# Edits to a nanobody against UPF0102 protein EV666_103256

The target was UPF0102 protein EV666_103256 from Hyphomicrobiales.

Target sequence: MHGRQRPEHNRHLASGARGNRAETMAAWLLRLKGYRILARRFRAGAGEIDLIAARGDVIAFVEVKARRRRDDAAIAITADKQRRIASAARIWLARHPACADRILRLDAVFIGELSWGGLRDASAWPQHLSDIAPLAL

Starting nanobody, numbered sequentially rather than by an antibody scheme: QVQLQESGGGLVQAGGSLRLSCAASGSIFSNLSIGWYRQAPGKLRELVAAINGDGFALYADSVKGRFTISRDNAKNTVYLQMNSLKAEDTAVYYCNAEDERRPGGEQYWGQGTQVTVSS

Predicted structure:
Amino acid sequence: MHGRQRPEHNRHLASGARGNRAETMAAWLLRLKGYRILARRFRAGAGEIDLIAARGDVIAFVEVKARRRRDDAAIAITADKQRRIASAARIWLARHPACADRILRLDAVFIGELSWGGLRDASAWPQHLSDIAPLAL
Amino acid sequence: QVQLQESGGGLVQAGGSLRLSCAASGSIFSNLSIGWYRQAPGKLRELVAAINGDGFALYADSVKGRFTISRDNAKNTVYLQMNSLKAEDTAVYYCNAEDERRPGGEQYWGQGTQVTVSS
């Protein structure tokens, strides 16, 4: 009896507070920068996109990584992960044709374990990196 | 499910202070992430501050150093302390809540409270 169409039917309950907290922190950071969140945990085909966000003419497909900030270089997203993101992005775009003419970007947000703790230096703050890799659509 | 009630708005002279409150009910408060937005007439609604369930805060550059967001879990309330107020801070202030257990879930809004900063 669990074939409901409600959004919560298609979401796993959060299995770890840290993963949900990192994604929530990333969403607030993007909102502070003027983005609107269009989707969270979009799953399609062989891929998943953590956040899809828009600002002006840009649609950003965002990977959220809960790591130390020193580990947040763009090369930390593997070619396989990039292809899976692109696969899900193509499906999302097919379902939202009004967005097809926008500037499409693959972004990352890095969240350190102590970023939310009111920390002692600026390197603990969340970091949003724009256009970290080509998005092969 | 989540109900939010803002209070503490009013008229204040430039340079003055106000404290806004956002009282929440209908969910476990420690699971809520709360943002304060503002909207001036003819302008888009903008986020000015946010606080997560652990008490970590983020601020827009326009208010950093002047506004402080905090939470009191015993009172199920989030506060926005607004100091050194300027005319450009005049707006309706809204609180917005999101349940951190369901990050793709619904956002809940209060009705808003007016802040007016006079010269």

All structures and binding outcomes were computed, and none was measured.

## G35R+D54R

Binder G35 in CDR1 grazed target W28, and binder D54 in CDR2 formed a salt bridge with target R21. Predicted engagement of the target waned sharply relative to the starting design. No reliable pose emerged. Arginine probably crowded W28 from position 35 or repelled R21 from position 54. Neither edit was kept.

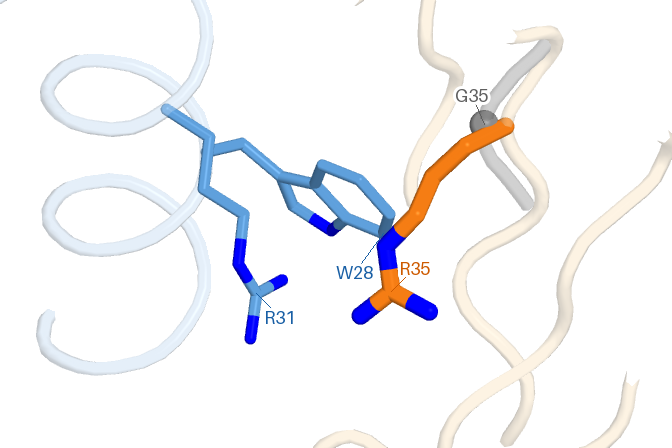
G35R overlaid on the earlier pose near target W28 and R31, with the old side chain gray, the new orange and target residues blue. The close-ups each come from a single predicted structure, whose polar contacts are dashed; the description keeps to bonds found in a majority of the models.

## F56L+G104A

Binder F56 in CDR2 rested against target W116 and W125, while G104 in CDR3 brushed target R40. Given these edits, expected binding was essentially unaltered, and neither was kept. L56 met target M25 instead and A104 had no stable partner, suggesting that the aromatic contacts were replaceable.

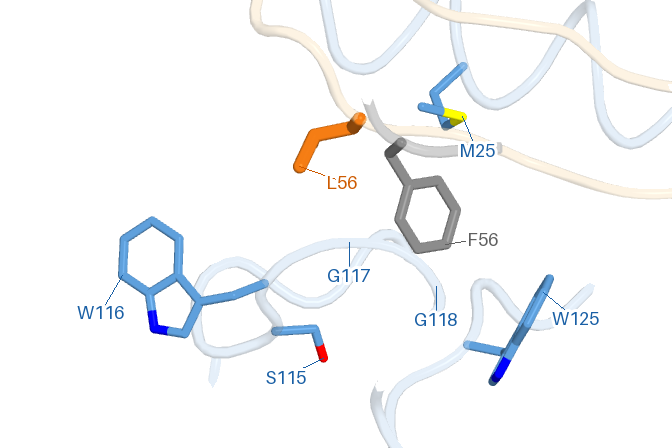
F56L with target M25, W116 and W125.

## G35I

Binder G35, in marginal contact with target W28, became isoleucine. The variant was predicted to bind far less avidly than the running best. It could not be placed confidently. With both isoleucine and arginine variants faring badly, glycine probably left necessary room for the target's tryptophan ring.

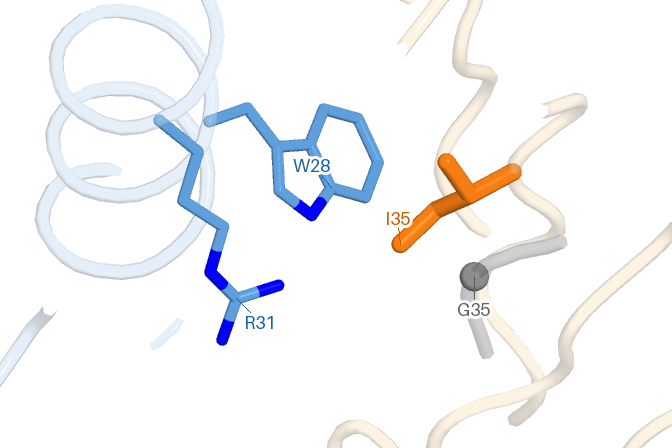
G35I with target W28 and R31.

## Y59F+E100Y

Binder Y59 in CDR2 skimmed target L32, and E100 in CDR3 lay against target T24. The variant was modelled as a much weaker binder than the running best. Its pose was uncertain. Exchanging an interface carboxylate for a bulky ring seemed a likelier cause than losing a peripheral hydroxyl, although the edits were not separated.

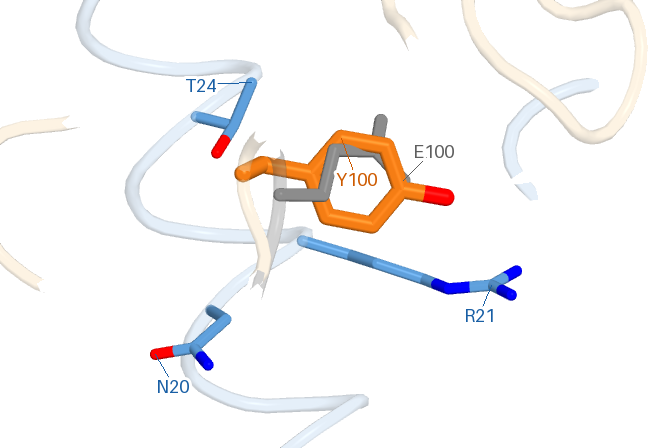
E100Y with target N20, R21 and T24.

## I34T+L58T

Binder I34 in CDR1 scarcely reached target W28, whereas L58 in CDR2 nestled among target W28, L32, W125 and P126. Swapped into the running best, these edits impaired predicted binding. No dependable pose resulted. Threonine may have been too short and polar for that hydrophobic patch, or may have disturbed the nanobody's core at position 34.

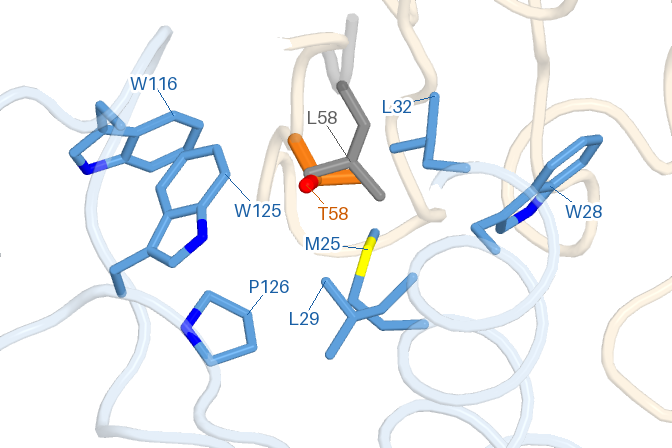
L58T with target W28, L32, W125 and P126.

## L58F+Q107K

Binder L58 occupied the hydrophobic patch around target W28 and L32, and Q107 in CDR3 lightly touched target R31. Following these edits, the nanobody was predicted to bind more weakly. New contacts could not be assigned. Phenylalanine preserved hydrophobicity, so leucine's shape may have mattered, though lysine near R31 could also have been unfavorable.

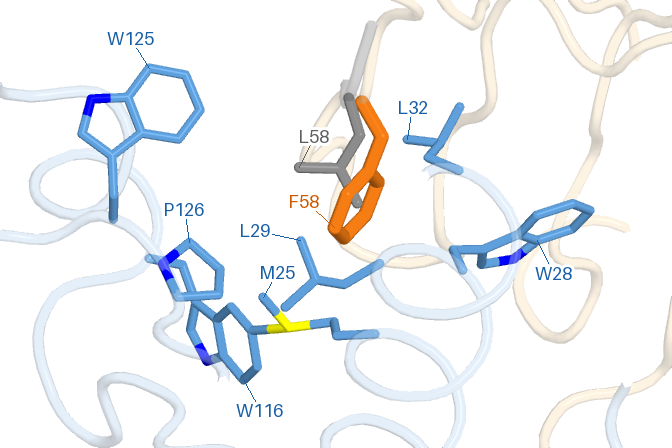
L58F with target W28, L32, W125 and P126.

## D54E+F56Y

Binder D54 paired with target R21, and binder F56 leaned on target W116 and W125. Computed engagement persisted roughly unchanged, and the edits were not kept. E54 preserved the salt bridge, while Y56 contacted target M25 and W116. The flexible arginine apparently accommodated either acid's length.

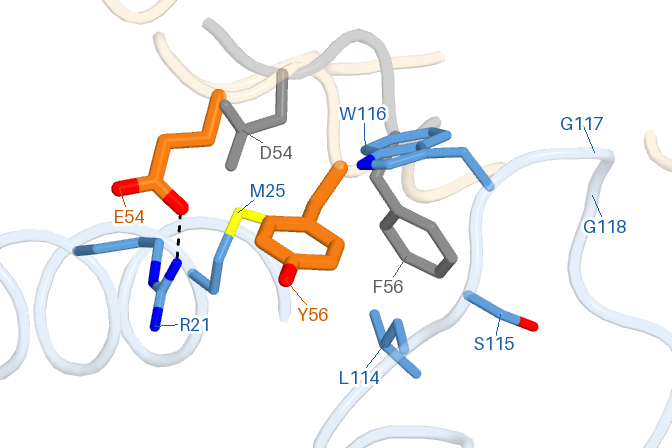
D54E+F56Y with target R21, M25 and W116.

## S33A

Binder S33 in CDR1 was hydrogen-bonded to target W28. Given S33A, expected binding was about the same, so serine stayed. Alanine only grazed target T24 and W28, implying that the hydrogen bond was dispensable when the side chain remained small.

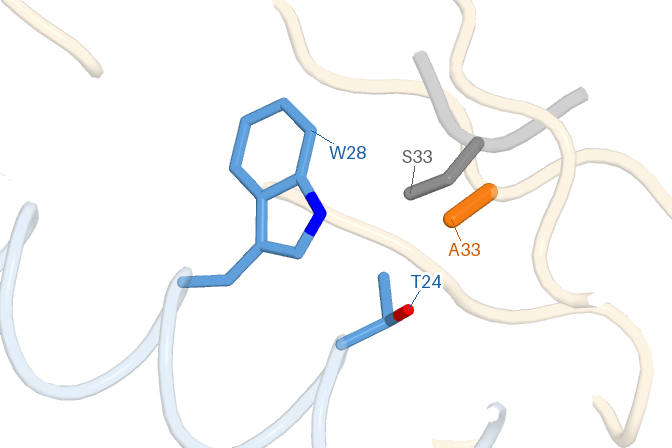
S33A with target T24 and W28.

## S33L

Leucine replaced binder S33, the hydrogen-bonding partner of target W28. The variant was expected to bind far less avidly than the running best. No convincing pose was found. Because alanine had lost the same bond without evident cost, excess bulk was the likely explanation.

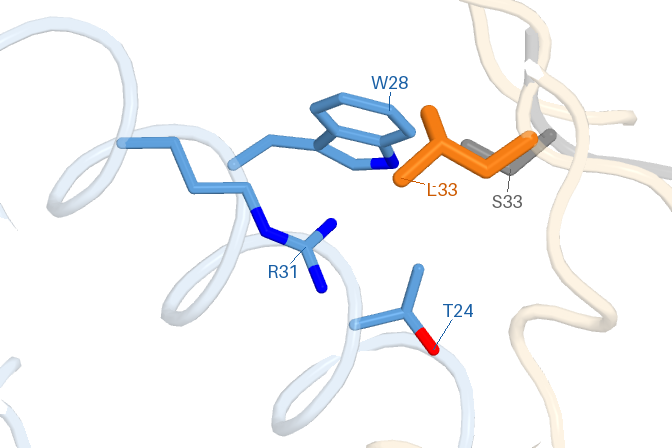
S33L overlaid on the earlier pose near target T24, W28 and R31.

## S33N+N52R

Binder S33 bonded with target W28, and N52 in CDR2 made glancing contact with target R21 and M25. The variant was a much weaker predicted binder than the running best. Its placement was unresolved. Asparagine may have overfilled position 33, and arginine may have brought bulk and like charge too near R21.

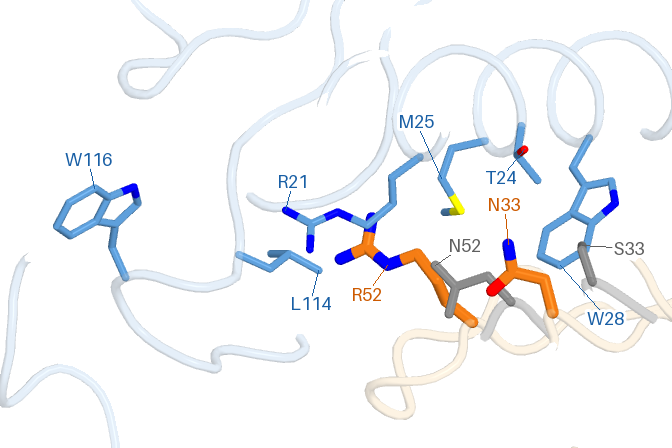
S33N+N52R with target R21, T24, M25 and W28.

## R101Y

Binder R101 in CDR3 just reached target N20. Introduced into the running best, still the starting design, R101Y boosted predicted binding and was carried forward. Tyrosine touched N20 just as lightly, while binder F56 gained contact with target L114. These contacts did not clearly explain the gain, though removing a positive charge near an arginine-rich surface may have helped.

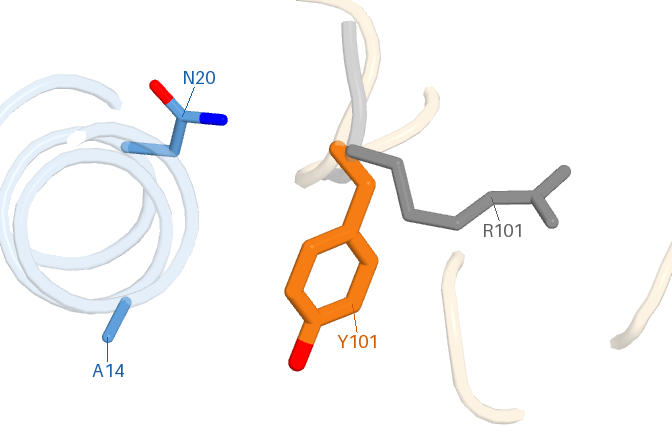
R101Y with target A14 and N20.

## G104Q

Binder G104 lay at the fringe of target R40. Following G104Q, the nanobody was computed to bind about as strongly as before, and glycine was retained. Glutamine found no lasting partner, suggesting an exposed position. A new backbone hydrogen bond between binder E100 and target N20 brought no evident benefit.

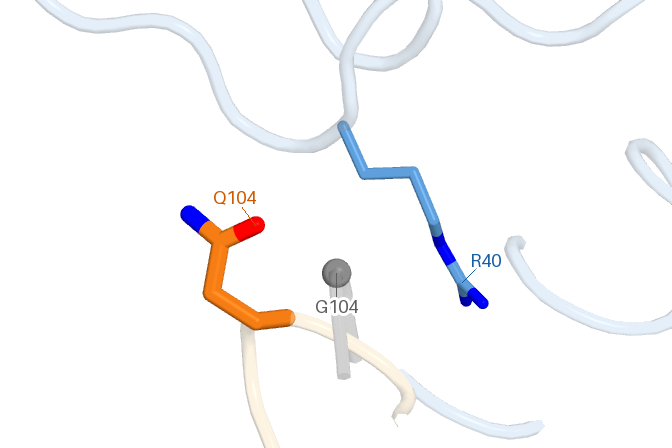
G104Q with target R40.

## F56G+P103A

In the running best, binder F56 now lay against target L114 and L119, and P103 in CDR3 against target R41. Given these edits, expected binding improved, and both joined R101Y. G56 only brushed target M25 and A103 target R40, but binder Y101 settled against target N20. Smaller, less constraining residues may have let the loops seat better, although neither edit was tested alone.

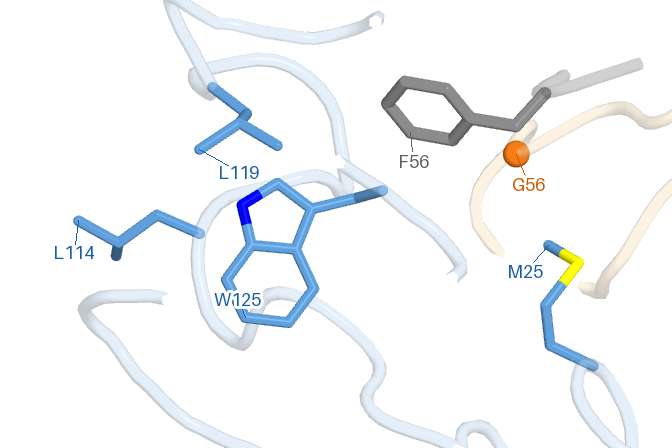
F56G with target M25, L114, L119 and W125.

## D54L+E100Y

Binder D54 rested on target R21, while binder E100 now formed a salt bridge with that arginine and contacted target T24. Modelled engagement fell steeply. No trustworthy pose remained. Removing both acids probably left R21 without a charge partner, and tyrosine may have fitted poorly, consistent with Y59F+E100Y.

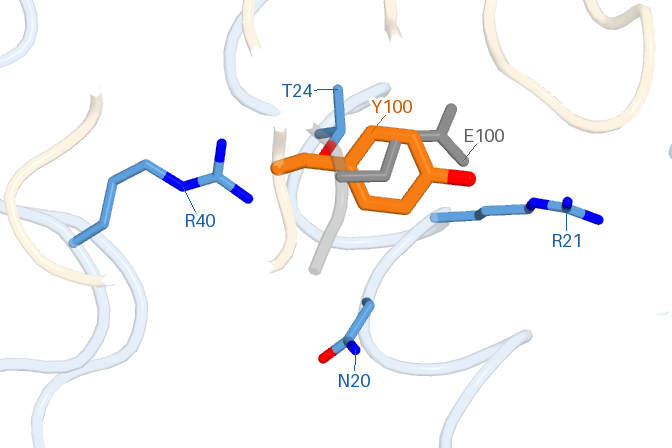
E100Y overlaid on the earlier pose near target N20, R21, T24 and R40.

## N52H+L58F

Binder N52 hydrogen-bonded to the backbone of target R21 and touched target W116. Binder L58 sat among target M25, W28, L29, L32 and P126. The variant was predicted to bind far less avidly than the running best. It lacked a reliable pose. Either ring might have crowded the target helix, in keeping with the earlier variants containing N52R or L58F.

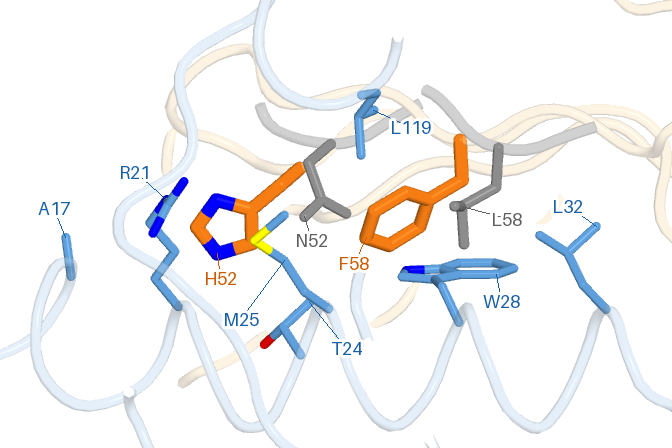
N52H+L58F with target R21, M25, W28 and L32.

## S33Y+E100Q

Binder S33 lay against target W28 and hydrogen-bonded to it, while binder E100 engaged target R21 and T24. The variant was computed to be a far weaker binder than the running best. Its contacts could not be established. Tyrosine probably exceeded the space at position 33, as leucine seemed to, and neutral glutamine could not have preserved the salt bridge.

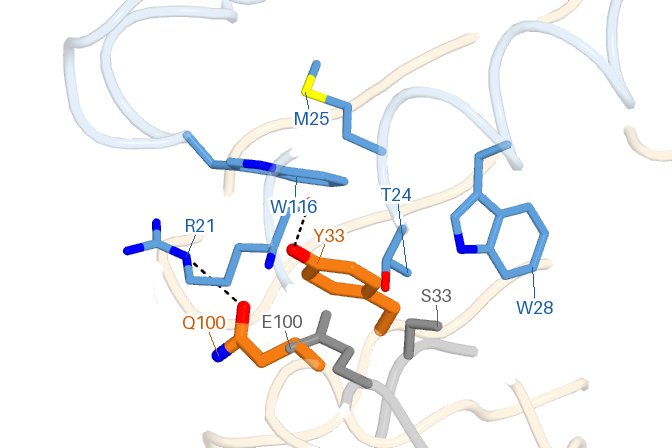
S33Y+E100Q with target R21, T24 and W28.

## Y59H

Binder Y59 had only slight contact with target L32. Swapped into the running best, Y59H did not appreciably alter predicted binding and was not kept. Histidine made the same faint contact. This tolerance supported the inference that E100Y was the costly edit in Y59F+E100Y.

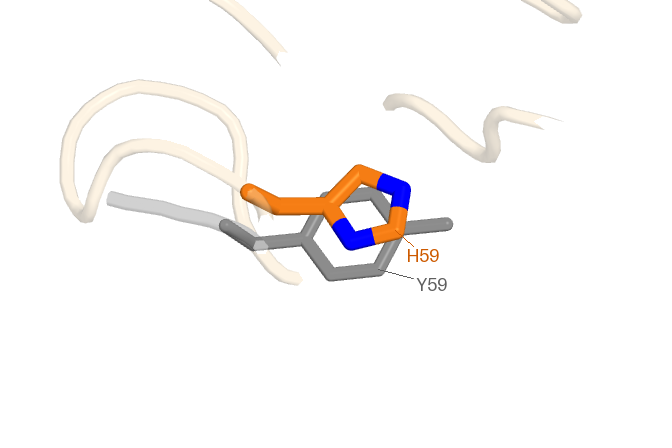
Y59H, with no target residue close enough to be drawn.

## N52T+G105I

Binder N52 contacted target W116 and the backbone of target R21, whereas G105 in CDR3 had no consistent partner. Following these edits, the nanobody was predicted to bind more strongly, and both were kept. T52 gave up the hydrogen bond and fitted against target T24 and M25, while I105 reached target L38, A39 and R40 on a strand. Compact packing against the helix, added nonpolar contact with the strand, or both could have accounted for the gain.

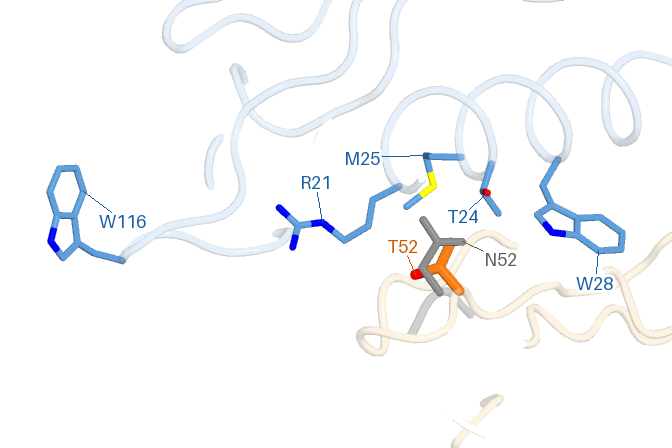
N52T with target R21, T24, M25 and W116.

## N52T+F56G+R101Y+P103A+G105I

The best design overall carried these five edits. Its predicted binding was far better than that of the starting nanobody, although its interface was modelled with only moderate confidence.

Final sequence: QVQLQESGGGLVQAGGSLRLSCAASGSIFSNLSIGWYRQAPGKLRELVAAITGDGGALYADSVKGRFTISRDNAKNTVYLQMNSLKAEDTAVYYCNAEDEYRAGIEQYWGQGTQVTVSS

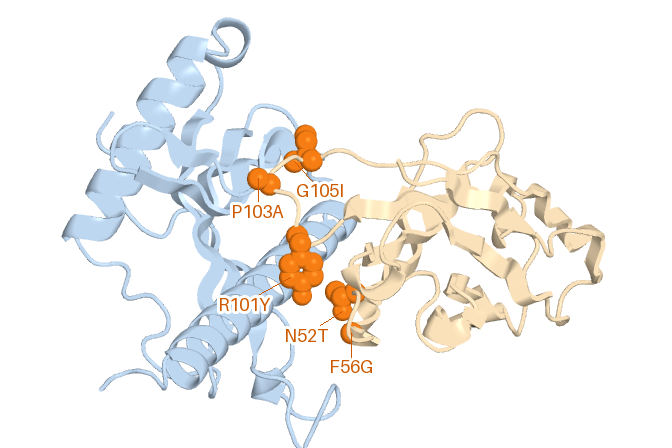
The whole final complex, with the target pale blue, the binder pale orange and side chains differing from the start as orange spheres.

The predictions favored a binder that closely enclosed target W28 on its helix. Binder S33, Y37, L47, A50 and L58 surrounded that ring, although Y37, L47 and A50 were never varied. The preferred residues were serine or alanine at binder position 33, glycine at 35 and leucine at 58, which also covered target M25, L29, L32 and P126.

Around this center, the predictions favored keeping acids near the target's arginines: aspartate or glutamate at binder position 54 for target R21, and glutamate at 100, which finally lay against target T24. Binder E98, also unvaried, paired with target R31, and binder E100 and R102 made backbone hydrogen bonds to target R41. Tyrosine was preferred to arginine at binder position 101, beside target N20. Binder T52 with I105, and G56 with A103, were favored as pairs, while positions 59 and 104 appeared permissive.

The changes to avoid, by these predictions, were bulk at binder positions 33 and 35 and, on the less direct evidence of paired edits, large residues at 52, replacement of L58, and loss of the acids at 54 and 100.